The surface covered by the starting antibody Fv consisted of a set of β-strands, a loop joining two of them and the largely hydrophobic face of a neighbouring helix. It belonged to a DUF3194 domain-containing protein from the TACK group of archaea. All structures and binding effects described here were computed, and would take experiments to confirm.

Target sequence: MVSLEVGEEFWELLAVRLEETVKRRVERSLPRGGVRDLSLAVSVGRGDGGEVSLMVEAELRVHPGVKQDVSAVIEEAIAEAFKEVEGLLLKKGLRPV

Starting antibody: VH: DVQLVESGGGLVQPGGSRKLSCAASGFTFSNYEMHWVRQAPEKGLEWVAYISESGSKKYYADTVKGRFTISRDNPKNTLFLQMTSLRSEDTAMYYCARFGPFGYSLQKSMDVWGAGTTVTVSS VL: DIQLTQSPASLAVSLGQRVTISCRASESLFFFFSYFLQWYQQKPGQPPKLLIYAALFLHSGVPARFSGSGSGTDFSLNIHPVEEDDIAMYFCQQGLQLPLTFGGGTKLEIK

Predicted structure:
Amino acid sequence: MVSLEVGEEFWELLAVRLEETVKRRVERSLPRGGVRDLSLAVSVGRGDGGEVSLMVEAELRVHPGVKQDVSAVIEEAIAEAFKEVEGLLLKKGLRPV
Amino acid sequence: DVQLVESGGGLVQPGGSRKLSCAASGFTFSNYEMHWVRQAPEKGLEWVAYISESGSKKYYADTVKGRFTISRDNPKNTLFLQMTSLRSEDTAMYYCARFGPFGYSLQKSMDVWGAGTTVTVSS
Amino acid sequence: DIQLTQSPASLAVSLGQRVTISCRASESLFFFFSYFLQWYQQKPGQPPKLLIYAALFLHSGVPARFSGSGSGTDFSLNIHPVEEDDIAMYFCQQGLQLPLTFGGGTKLEIK
């Protein structure tokens, strides 16, 4: 396992990229104007072996006329966002364990 | 005030049946997955059962599968555990637990527990 | 099933000291950028209470003298400084796969 030291700015960029991707995917999956509120919290931690741990919490609120499964929409959006983050980590030489 | 209150425990003979209830208050019950966890006297914790928000998904520990049924009545903010074919090994304090936070989290945890209700299976 | 082995089974320390409680998992709990390990405190006569989630993160309202650490299969709960209110059983719990499993517990006493 190889671990690289990266600055705090990189983790901030990852958090922003996660938020942007989640927001974009949610908006794409719902009718125009269907999102009432989307809140997202990202926390970053380091394991003893140098692993990067991300904690993502999200709440999606939609207008009453939305028919889509809200849980499925947010879960799929987050899965897509993590695939993108995994790619960015690999470009920096960081590997999930 | 977020609260879970279990009831329905007591003394029961082997082979008997018992239905536990868990009354939820202070939060929107239908938004949360729920668990039952038990603790035998002076022993560790054992996960028993899980139920999804709508009640559409249910999972059980192998030790209780086929004998216990988890269910929920969302309009009444109540979680249930129907226990049948009870054995002495089922003697424990039974806790209901809320699996939070609300919304999406990469990982959820048992963030609210009730005070528990005791089931004693004895001849 | 994933087994969790806690050590020590019990310990007694003086007020103000540091306590480290270990939890070892039979397989890695790191998946998809997260550790699937929680720590709970259970005071005598009370239900468990969440302290640490995802191995590293303090639950809301938990004092900062509690912290979690670890990697892969080896995890620790740290308490420093130990206070009298910390007399309790401590349990780790894995959330990676069903059945959810708990460690056997660690009893903390003040001597």

HC and LC denote the antibody's heavy and light chains, each numbered sequentially rather than by an antibody scheme. At the start, CDR-L1 and CDR-H3 made backbone hydrogen bonds to the target strand running from Leu54 to Ala58, while CDR-L2 lay over target Ser43 to Arg46.

## LC F33S, Y35H and L56Y

The mutant combining LC F33S, Y35H and L56Y came out behind the starting design in the prediction. LC Phe33 had rested among target Leu54, Phe82, Glu86, Leu89 and Pro96, LC Tyr35 against Gly47 and Ser53, and LC Leu56 against Gly45 and Arg46. The mutant could not be placed reliably on the target, and no single substitution could be blamed. The starting design remained the baseline.

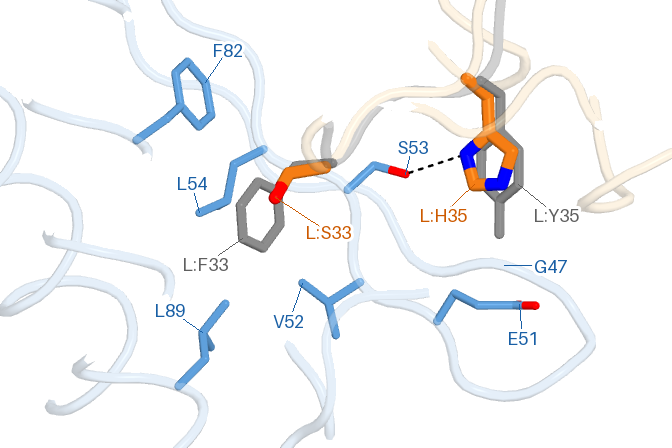
LC F33S and Y35H near target Gly47, Ser53, Leu54 and Phe82, with old side chains in gray, new ones in orange and target residues in blue. The close-ups each come from a single predicted structure, whose polar contacts are dashed; some don't hold up in repeat predictions, and the text doesn't count them.

## LC Y35F

LC Y35F came out ahead in the prediction and became the baseline. Tyrosine had lain against target Gly47 and Ser53 and hydrogen-bonded to Glu51. Phenylalanine gave up that bond but packed against the same residues. The ring therefore seemed to be the useful part, perhaps because the hydroxyl's bond did not repay the cost of shedding water.

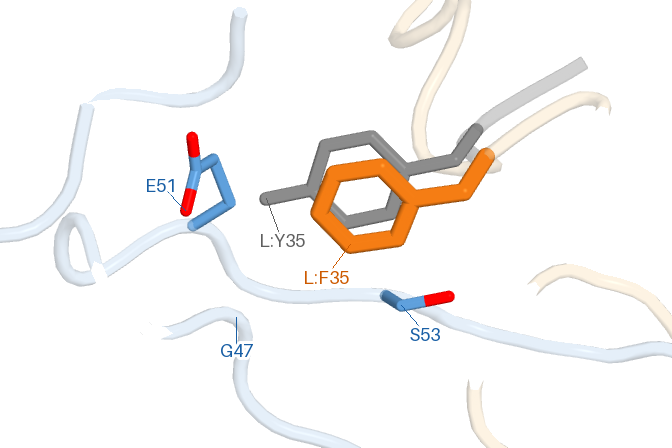
LC Y35F beside target Gly47, Glu51 and Ser53.

## LC F33A

The prediction put LC F33A behind the baseline. Alanine kept the backbone hydrogen bonds to target Ser53 and Leu54, but lost the ring's packing with Leu54, Phe82, Leu89 and Pro96. A new contact between LC Phe32 and target Ala79 did not compensate. A methyl group was probably too small to fill this hydrophobic patch, as serine may have been earlier.

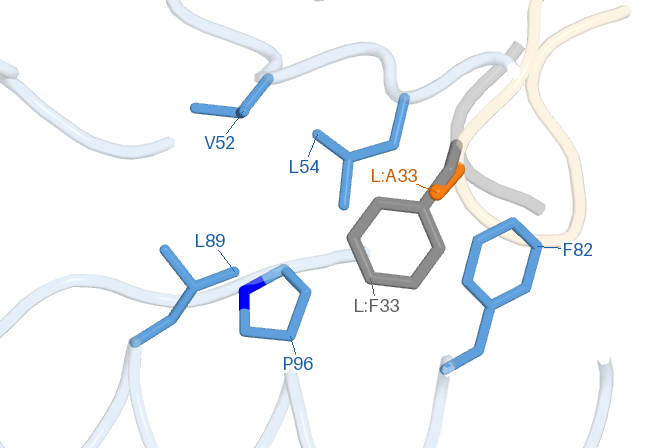
LC F33A among target Leu54, Phe82, Leu89 and Pro96.

## HC F102P

With HC F102P, the design fell behind in the prediction. Phenylalanine had leaned on target Glu59, whereas proline made no lasting contact. The cost could have come from the missing ring or from proline's restriction of the CDR-H3 backbone.

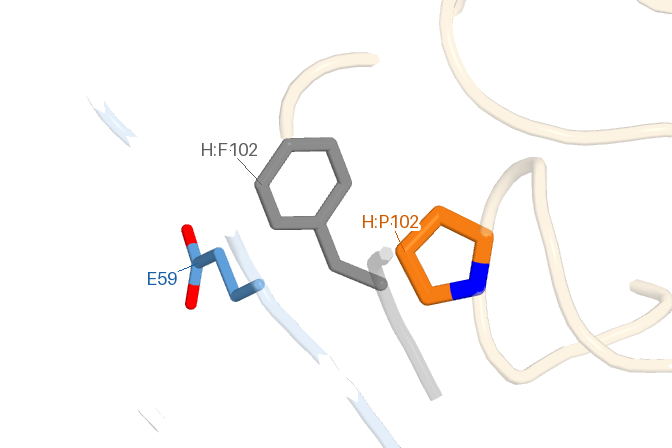
HC F102P beside target Glu59.

## HC S54D

HC S54D came out about level in the prediction and was not kept. Neither serine nor aspartate at this CDR-H2 position held a contact with the target, so the added charge apparently had little to act on in this baseline.

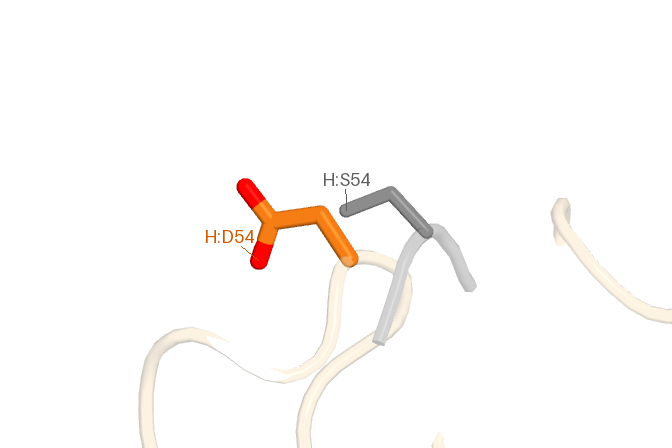
HC S54D, with no target residue near enough to be drawn.

## LC L56S

LC L56S landed far behind the baseline in the prediction. Leucine had covered target Gly45 and Arg46, and with serine no dependable binding arrangement emerged. Glycine leaves a strand's surface open to a bulky nonpolar neighbour, a role that small, polar serine probably could not fill.

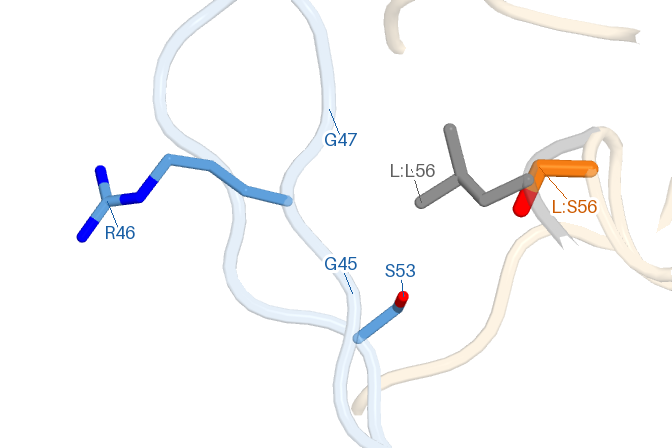
LC L56S near target Gly45, Arg46, Gly47 and Ser53.

## HC F102I

The HC F102I mutant came out behind in the prediction. Where phenylalanine had packed against target Glu59, isoleucine only grazed Ala58 and Glu59. Together with the proline result, this suggested that a nonpolar side chain was not enough, and that the ring's reach or flat face mattered.

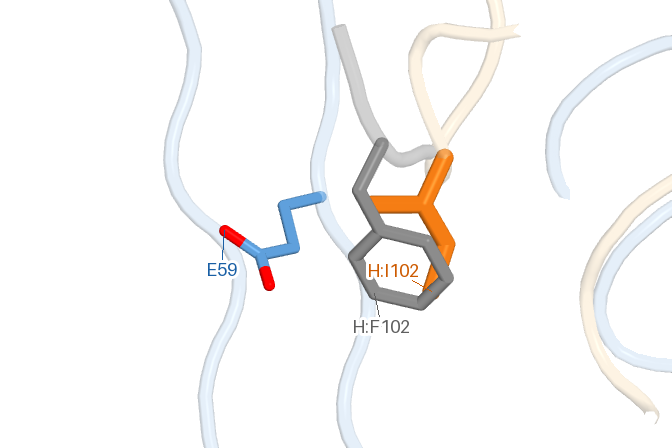
HC F102I next to target Glu59.

## LC F35D

LC F35D left the design far behind in the prediction. The ring had sat against target Gly47, Glu51 and Ser53, but the mutant's position on the target was uncertain. Aspartate removed the aromatic surface shared by tyrosine and phenylalanine, and its negative charge would probably have repelled Glu51.

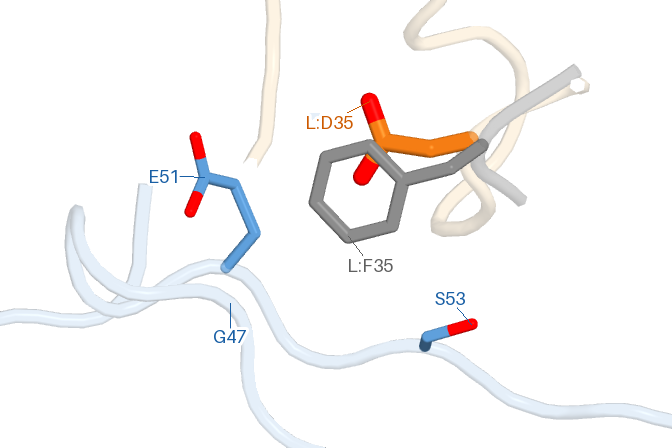
LC F35D laid onto the earlier design's pose, beside target Gly47, Glu51 and Ser53.

## HC G103L

The prediction placed HC G103L roughly even with the baseline, which stayed unchanged. Glycine had just brushed target Ala58, and leucine packed against Glu57. Meanwhile HC Pro101 lost its packing with target Glu57, HC Phe102 left Glu59, and HC Tyr104 lost its backbone bond to Ala58. The gain and losses appeared to cancel.

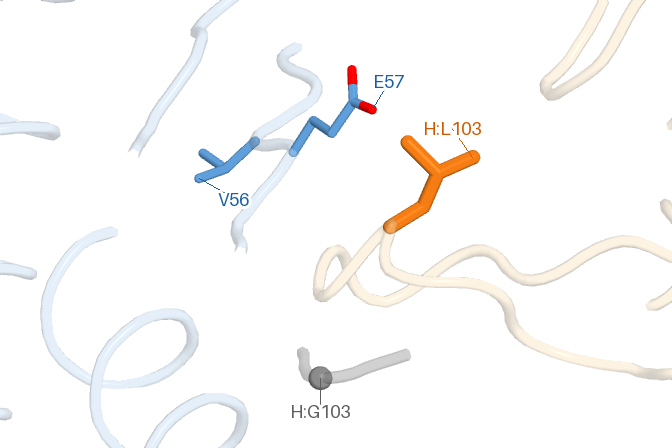
HC G103L near target Val56 and Glu57, with the old binder laid onto the new pose.

## LC F31Y, F32K and Q97K

Together, LC F31Y, F32K and Q97K came out ahead in the prediction, and all three entered the baseline. LC positions 31 and 97 had no stable target contact before or after, and LC Lys32 only skimmed target Phe82, against which phenylalanine had packed. These contacts did not explain the gain, and no substitution could be credited alone.

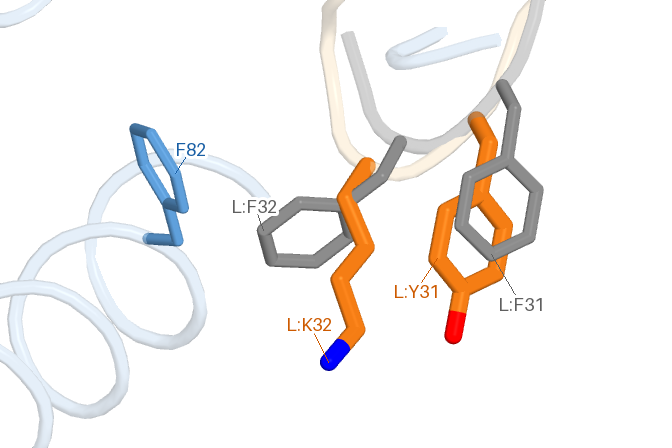
LC F32K and F31Y, shown with target Phe82.

## HC Q107N

HC Q107N finished about level in the prediction and was not carried forward. The shorter amide rested against target Met55, as glutamine had. Added contacts from LC Phe33 to target Val85 and from LC Ala54 to Met55 brought no clear benefit.

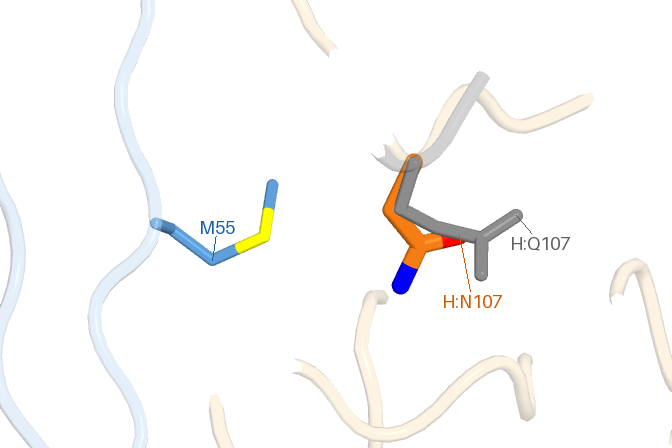
HC Q107N beside target Met55.

## HC P101S

HC P101S came out far ahead in the prediction and was adopted as the baseline. Proline had by then made only glancing contact with target Glu57, and serine had no steady partner. The new contacts lay elsewhere: HC Asn31 met target Val70, and HC Glu33 met Ser71. HC Glu53 also approached target Asp69, despite their like charges. Removing proline's constraint may have relaxed CDR-H3 and let the other HC loops settle against the start of the helix.

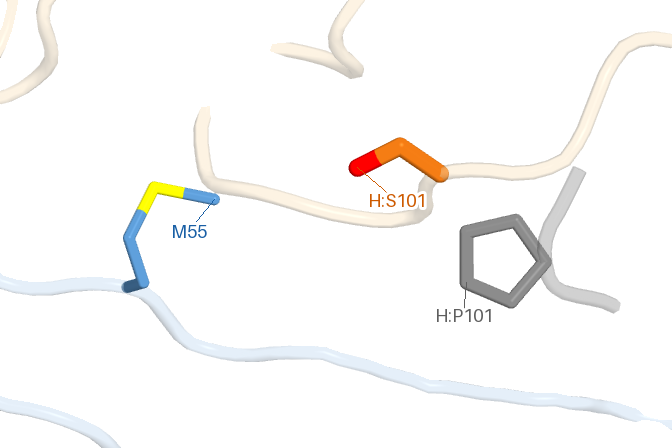
HC P101S near target Met55, with the old binder laid onto the new pose.

## HC L106G

In the prediction, HC L106G trailed the baseline. Leucine, which at this stage lay against target Ser71 and Glu75, gave way to a glycine with no persistent contact. LC Ala54 also parted from target Met55. The side chain probably helped both by covering the helix and by steadying the loop.

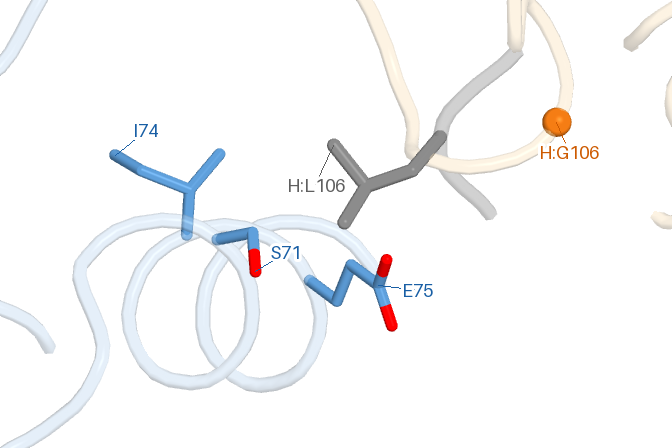
HC L106G beside target Ser71, Ile74 and Glu75.

## HC N31R with LC F33Y and F57S

Combining HC N31R with LC F33Y and F57S put the mutant behind in the prediction. HC Arg31 lost asparagine's contact with target Val70. LC Tyr33 gained a hydrogen bond to target Glu86, but lost packing with Leu89, Leu94 and Arg95 and the backbone bond to Pro96. LC Ser57 scarcely reached target Met55, whereas phenylalanine had covered it along with Ser43, Val44 and Gly45. HC Glu33 and Glu53 also lost contacts with target Ser71 and Asp69, respectively. Any of the substitutions could have contributed.

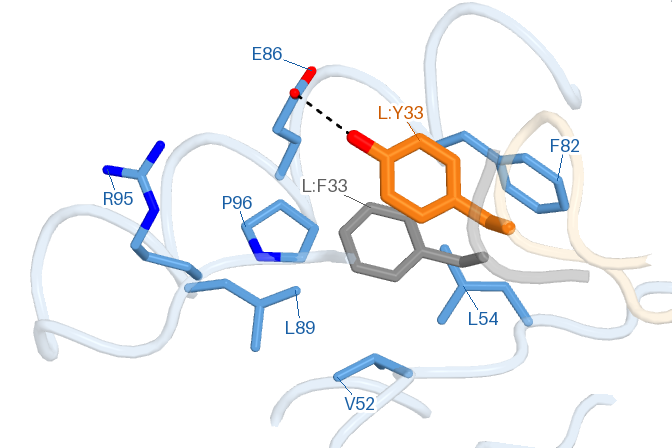
LC F33Y among target Leu54, Phe82, Glu86, Leu89 and Pro96.

## HC S56D

HC S56D came out far behind in the prediction. Serine had hydrogen-bonded to target Asp69, but aspartate held no contact. HC Asn31 and Glu33 lost target Val70 and Ser71, and HC Glu53 now lay near target Glu75 instead of Asp69. Replacing a hydrogen-bond donor with a carboxylate probably repelled Asp69 and displaced these loops.

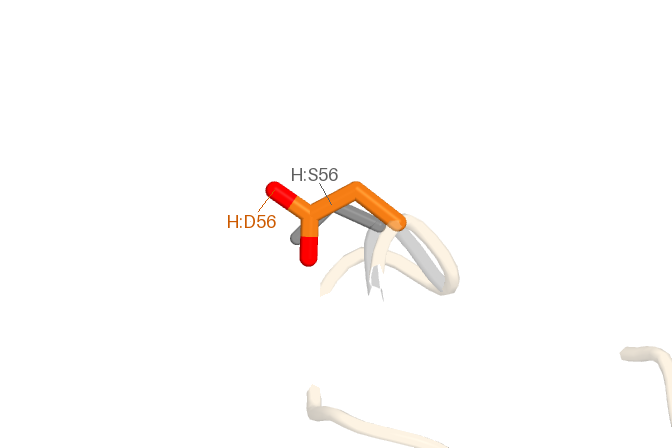
HC S56D with the old binder laid onto the new pose and no target residue near enough to be drawn.

## What the predictions favored

The best design carried LC F31Y, F32K, Y35F and Q97K with HC P101S. It came out far ahead of the start in the prediction, with a confidently modelled interface.

Final antibody: VH: DVQLVESGGGLVQPGGSRKLSCAASGFTFSNYEMHWVRQAPEKGLEWVAYISESGSKKYYADTVKGRFTISRDNPKNTLFLQMTSLRSEDTAMYYCARFGSFGYSLQKSMDVWGAGTTVTVSS VL: DIQLTQSPASLAVSLGQRVTISCRASESLFYKFSFFLQWYQQKPGQPPKLLIYAALFLHSGVPARFSGSGSGTDFSLNIHPVEEDDIAMYFCQQGLKLPLTFGGGTKLEIK

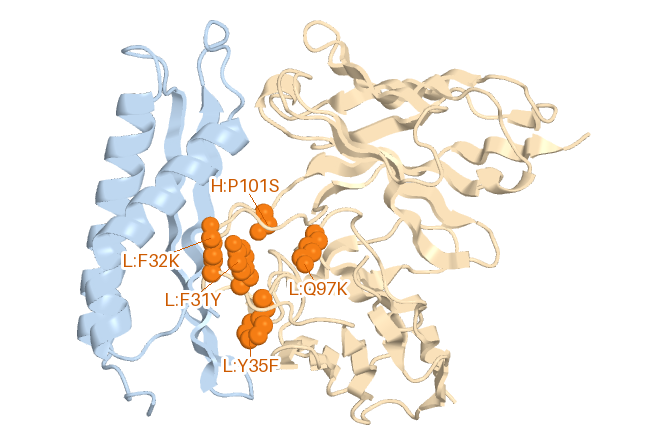
The whole final complex, with the target in pale blue, the binder in pale orange and side chains that differ from the start as orange spheres.

On the LC, the predictions favored large nonpolar side chains: Phe33 in the patch around target Leu54, Phe82 and Leu89, Phe35 over target Gly47, and Leu56 over target Gly45. LC Phe57 extended this cover, though it was never changed alone. Backbone bonds from LC Phe33 to target Leu54 and from LC Gly70 to target Asp48 were present in both the starting and final designs.

On the HC, they favored an aromatic ring at 102 against target Glu59, leucine at 106 against the helix, and serine over proline at 101. Target Asp69 was best served by small neutral donors, supplied by HC Ser52, Ser54 and Ser56. Aspartate at HC 54 had been tried only while that position was out of contact, so its tolerance might not carry over.

For predicted binding, the changes to avoid were shrinking the hydrophobic side chains at LC 33, LC 56, HC 102 or HC 106, and placing aspartate at LC 35 or HC 56, opposite the target's acidic Glu51 and Asp69.